Target, a DNA binding domain-containing protein of the excisionase family from Sphingomonadaceae: MRKRQRKSSTVGNSDAAAIRPLCVTINEAADMLSLGRTSIYQLIAEGALVAIKIGTCTRVTTASLDQFTEQLASRQA

Starting binder, a 74-residue minibinder: SNMFAAWIEQLQAAQASPDPIKGVENMIASLKRQIAENKKKGSKEAKRRVRVYKIMLKLTKKLLRILKREAANQ

A model of the two together, with the target as the first chain:
């Protein structure tokens, strides 16, 4: 006699390491939105994304990226 | 305020419509017309609008691909 099966061997956690920082670089923001760097700067200038400066580096807050993409996806559809 | 807020409202309305793919396709056509119209103007503000509309167009096209992929998976 034996147990039926161990358990599903496909207990996947392939995305378990998706930890998002509080802000990202301009290049990272561009990659996430599939836009160019110039477009990210334009979105910041229009107030659609929020940027902070850390020394000489400009970073985009992940909160503003998440808010922007959520508005695009519309959960009221 | 502004162009992005109006565009987001239109995008949400298209996605809630009876035919979301058609609604988003109509928005793409409208953005292309707005780009063409503003390119004929030479003002600094018209050039800014073209830059903004091009960003909206690119994002709207990305949404269309997602909607079509989801429809194909139904």
């Amino acid at each position: 006699m034996r147990k039926r099966q161990r358990k599903s061997s496909t207990v996947g956690n392939s995305d378990a390491a998706a930890i998002r920082p509080l802000c990202v670089t301009i290049n990272e923001a561009a990659d996430m939105l599939s836009l160019g760097r110039t477009s990210i700067y334009q979105l910041i200038a229009e107030g659609a994304l929020v940027a902070i400066k850390i020394g000489t580096c400009t970073r985009v807050t992940t909160a503003s990226l998440d808010q922007f993409t959520e508005q695009l996806a519309s959960r009221q559809a | 305020s502004n162009m992005f807020a109006a565009w987001i409202e239109q995008l949400q309305a298209a996605q809630a419509s009876p035919d979301p793919i058609k609604g988003v396709e109509n928005m793409i056509a409208s953005l292309k017309r707005q780009i063409a119209e503003n390119k004929k103007k030479g003002s600094k503000e018209a050039k800014r609008r073209v830059r903004v509309y091009k960003i909206m167009l690119k994002l709207t096209k990305k949404l269309l691909r997602i909607l079509k992929r989801e429809a194909a998976n139904q």

The site comprised the target's L35, S39, Q42, L43, E46 and F68, together with the stretch from Q71 toward its C-terminus. The binder met it with helices 1 and 3. Nothing was measured: all structures and effects on binding came from prediction.

The first mutant was A16G, in binder helix 1, where the alanine had no steady hold on the target. Predicted binding was improved. The glycine grazed target R75 and Q76, so losing the methyl group may have let the target's tail lie closer. This became the current lead.

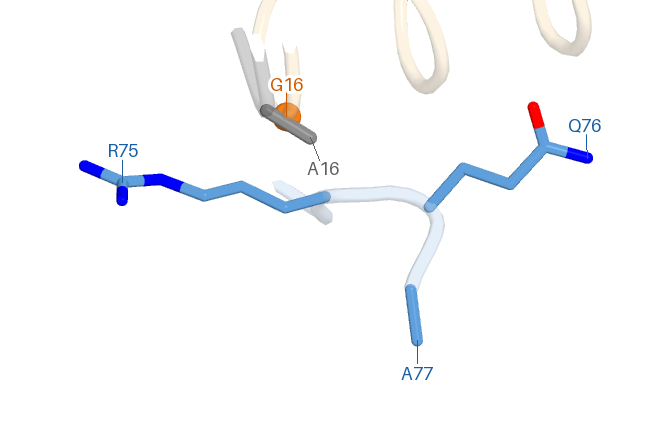
A16G near target R75, Q76 and A77, with the old side chain gray, the new one orange and target residues blue. Here and below, any dashes link polar atoms that lie close in one sampled model; the text counts only contacts that most of the models share.

Q15V replaced the neighboring glutamine, which hydrogen-bonded to the backbone of target L72 and S74. Predicted binding was sharply reduced, and the binder could not be placed with confidence. Valine has no polar side-chain group, so it presumably left those backbone atoms without a partner.

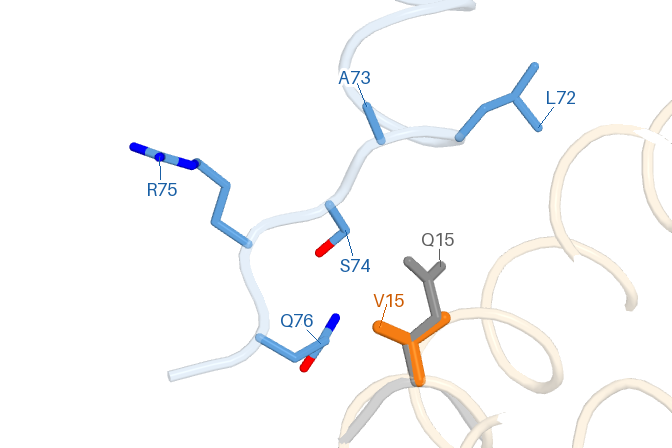
Q15V beside target L72, S74 and R75.

Earlier in helix 1, I8E changed an isoleucine that lay against target Q71 and L72. This was predicted to diminish binding greatly. No reliable complex emerged, probably because a carboxylate is costly to bury against a leucine.

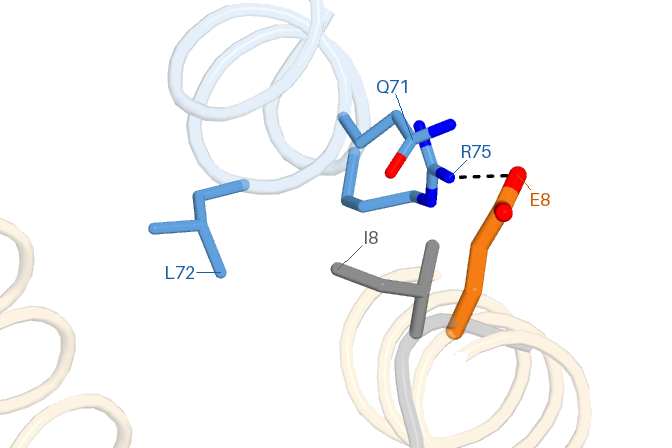
I8E with target Q71, L72 and R75.

In helix 3, I55N altered a residue nestled against target S39, Q42 and L43. Predicted binding fell steeply, leaving the binder's position uncertain. The smaller, polar asparagine was likely a poor cover for L43 and the surface around it.

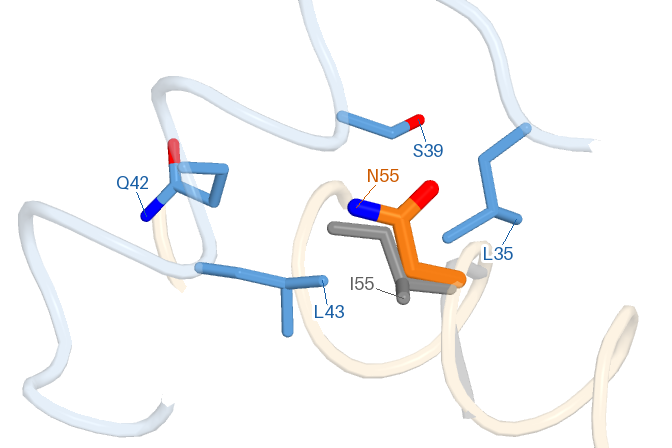
I55N, overlaid on the lead's pose, with target S39, Q42 and L43.

One turn along, L59M exchanged a leucine that rested on target L35 and F68. The mutant was predicted to bind far more weakly and had no dependable docking arrangement. Methionine is also hydrophobic, which suggested that leucine's branched, less flexible shape mattered here.

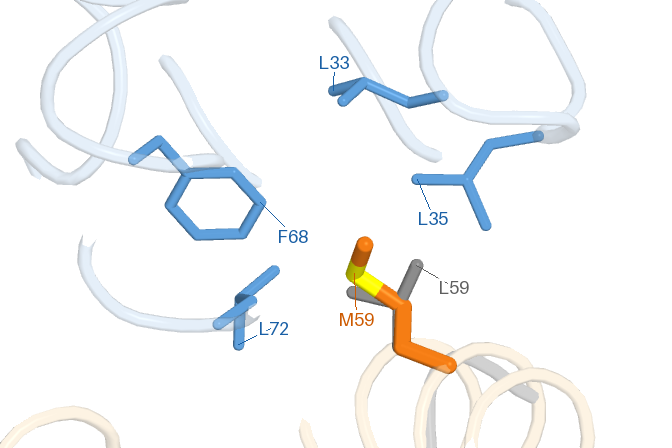
L59M among target L33, L35, F68 and L72.

The next mutant combined Q12E and R51Y. Binder Q12 had hydrogen-bonded to the backbone of target Q71, touched S74 and Q76, and paired its own backbone with that of Q76. Binder R51 had hydrogen-bonded to target Q42. Predicted binding was greatly reduced, with no trustworthy placement. Glutamate cannot donate a hydrogen bond to a carbonyl, and tyrosine lacks arginine's flexible reach, so either could have been responsible.

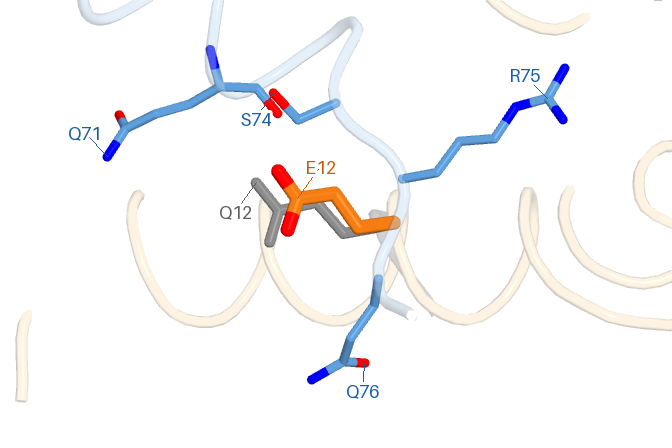
Q12E, overlaid on the lead's pose, with target Q71, S74 and Q76.

Q15N shortened the side chain that bonded to the backbone of target L72 and S74 while keeping its amide. The change was predicted to diminish binding severely, and the complex was left unresolved. An amide one methylene shorter probably could not reach the same partners.

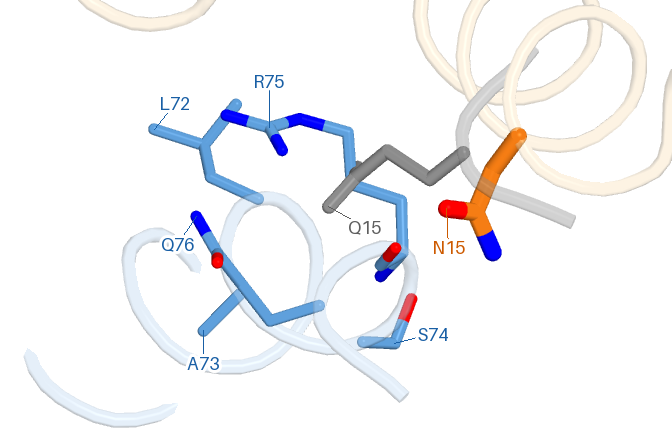
Q15N beside target L72, S74 and R75.

L63Q changed a helix 3 leucine that only brushed target L72. Predicted binding was improved. The glutamine lightly touched both L72 and A73, although binder I8 lost its packing against L72. A neutral polar group may have suited this edge of the interface, but the contacts did not clearly explain the gain. The current lead now carried A16G and L63Q.

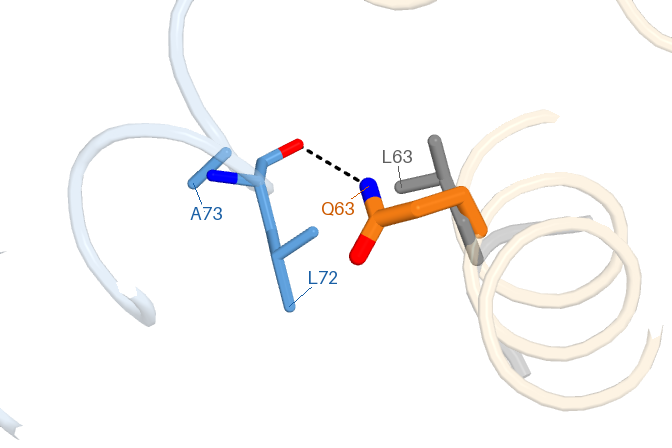
L63Q next to target L72 and A73.

I55F and L59D were made together, replacing the isoleucine against target S39, Q42 and L43 and the leucine against L35 and F68. A large reduction in predicted binding followed, and no convincing pose was found. The ring may have crowded its site, or the aspartate may have put charge into a hydrophobic patch; the effects could not be separated.

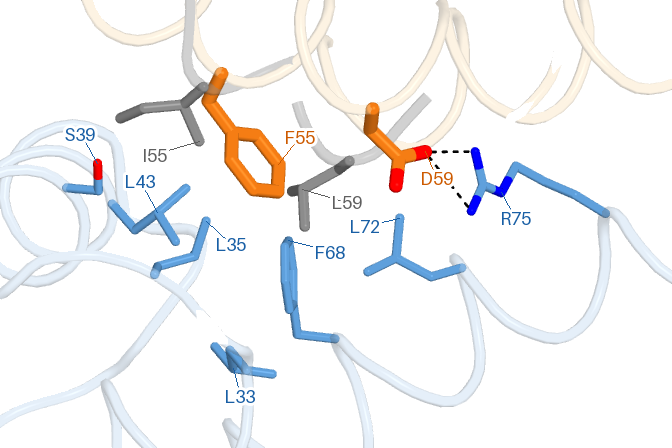
I55F and L59D with target L35, S39, L43 and F68.

E9S removed a helix 1 glutamate in glancing contact with target Q76. Predicted binding was essentially unchanged. The serine made no lasting contact, suggesting that this position contributed little, and the change was not kept.

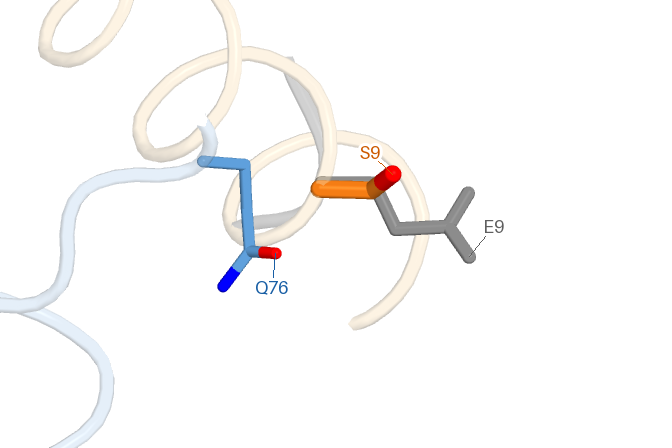
E9S near target Q76.

Q63E put an acid in place of the glutamine that skimmed target L72 and A73. Predicted binding was much reduced. The glutamate still grazed L72, but the backbone bond between binder Q12 and target Q76 disappeared, as did the bond from binder Q15 to target S74. Since leucine and glutamine were both tolerated, the negative charge was the likely problem, perhaps unsettling the end of the target's helix and the tail beyond it.

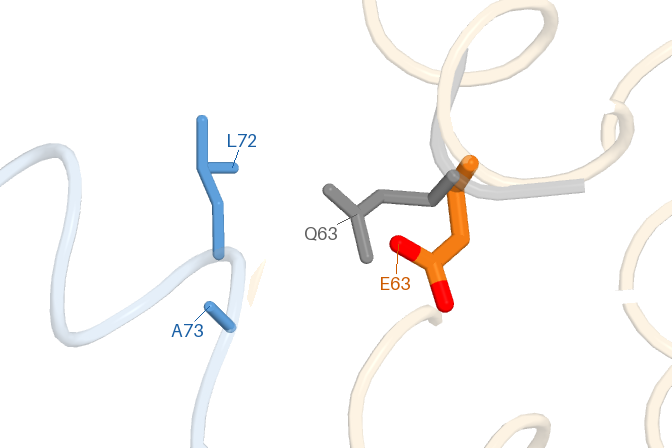
Q63E next to target L72 and A73.

W7Y was paired with I66R. The helix 1 tryptophan had leaned on target L72, while the helix 3 isoleucine had no persistent target contact. Together they were predicted to boost binding. Y7 touched L72 only lightly and R66 just reached target A73, while binder L59 and Q63 now packed against L72. The smaller ring may have made room for helix 3, though neither change was tested alone. Both joined A16G and L63Q in the current lead.

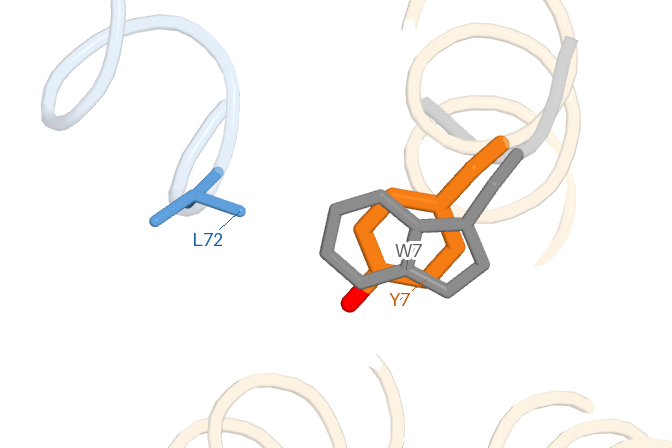
W7Y beside target L72.

Y7D and L11G then changed two helix 1 residues facing target L72, the tyrosine in light contact and the leucine packed against it. Predicted binding dropped heavily, and the binder had no well-defined position. The pair probably stripped hydrophobic cover from L72, and glycine may also have weakened the helix.

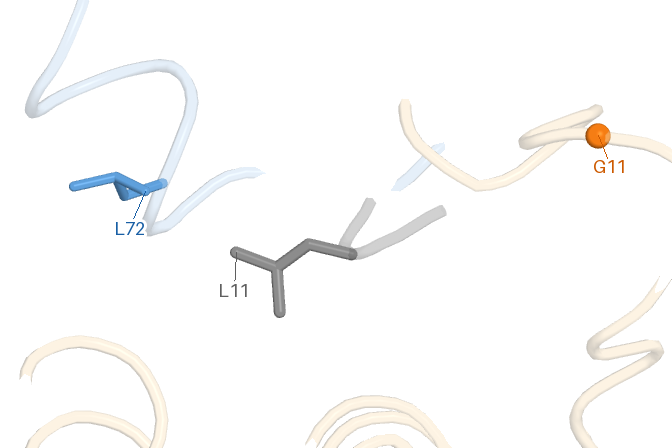
L11G, overlaid on the lead's pose, with target L72.

Q15R lengthened the residue that bonded to the backbone of target L72 and S74 and lay against R75. Predicted binding was strongly reduced. The arginine bonded to the backbone of L72 and A73 instead and rested against A73. Binder Q63 traded its packing on L72 for a hydrogen bond to that residue's backbone, and binder Q12 lost its contact with S74 and its backbone bond to Q76. Taken with valine and asparagine, this suggested that holding the tail required both glutamine's length and its amide.

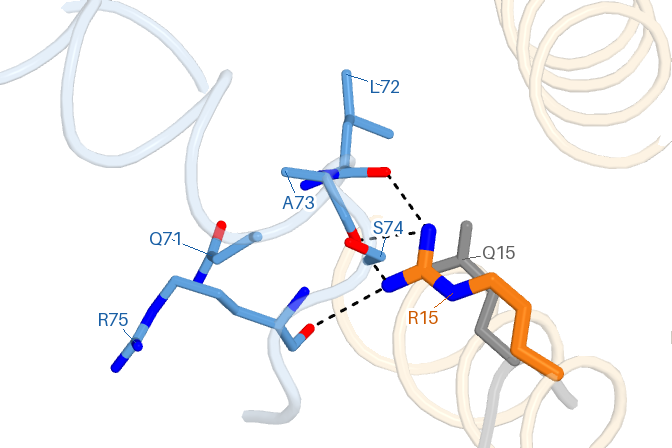
Q15R with target L72, A73, S74 and R75.

I55L was combined with Q63E, changing the isoleucine against target S39, Q42 and L43 and the glutamine now against L72. The pair was predicted to diminish binding substantially. L55 kept the same partners, and binder K62 gained a bond to the backbone of target S34, but E63 only skimmed L72. Binder F4 lost contact with target E46, and Q12 again lost its backbone bond to Q76, along with its S74 contact. The resemblance to Q63E alone pointed to the glutamate, leaving the effect of I55L unknown.

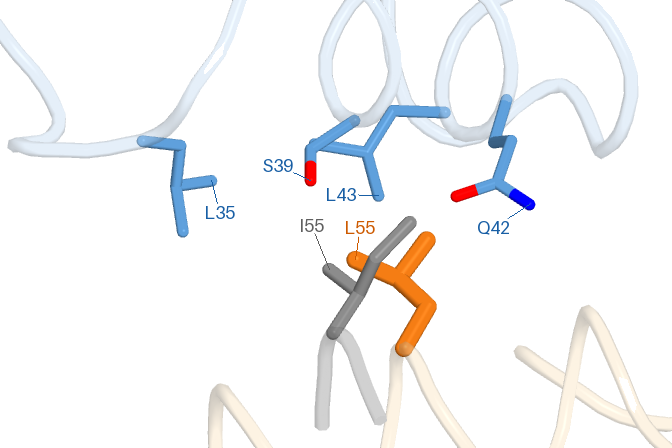
I55L with target S39, Q42 and L43.

V52I enlarged a helix 3 valine that sat against target Q42 and E46. Predicted binding stayed about the same. Isoleucine touched the same residues, so the extra carbon apparently found nothing useful to fill, and the valine was retained.

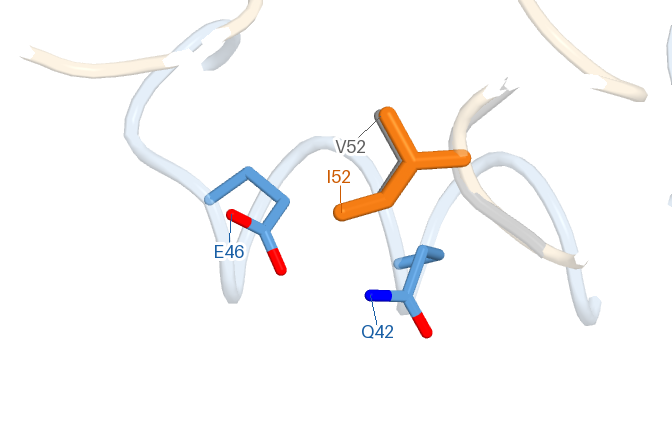
V52I against target Q42 and E46.

The best design overall carried W7Y, A16G, L63Q and I66R. Its interface was modelled with confidence, and its predicted binding was greatly improved over the start.

Final binder: SNMFAAYIEQLQAAQGSPDPIKGVENMIASLKRQIAENKKKGSKEAKRRVRVYKIMLKLTKKQLRRLKREAANQ

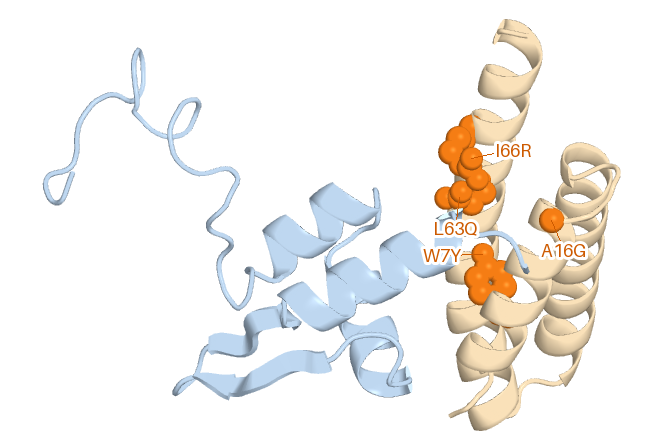
The final complex, with the target pale blue, the binder pale orange and side chains that differ from the start as orange spheres.

For this target, the predictions favored a hydrophobic center, with binder F4, I8, L11, I55 and L59 covering target L43, F68 and L72. Shape appeared to count, since even methionine could not replace L59. They also favored a polar grip on the target's backbone from Q71 to Q76, supplied by glutamine at binder 15 and, less certainly, at 12, with glycine at 16. On the other side, binder R48 formed a salt bridge with target E46, S1 hydrogen-bonded to E46 and R51 to Q42, though none was tested alone.

At the rim, the predictions preferred neutral glutamine at binder 63 and the pairing of Y7 with R66, while positions 9 and 52 tolerated the changes tried. They argued against acids at 8 or 63, asparagine at 55, and a shorter, longer or nonpolar side chain in place of Q15.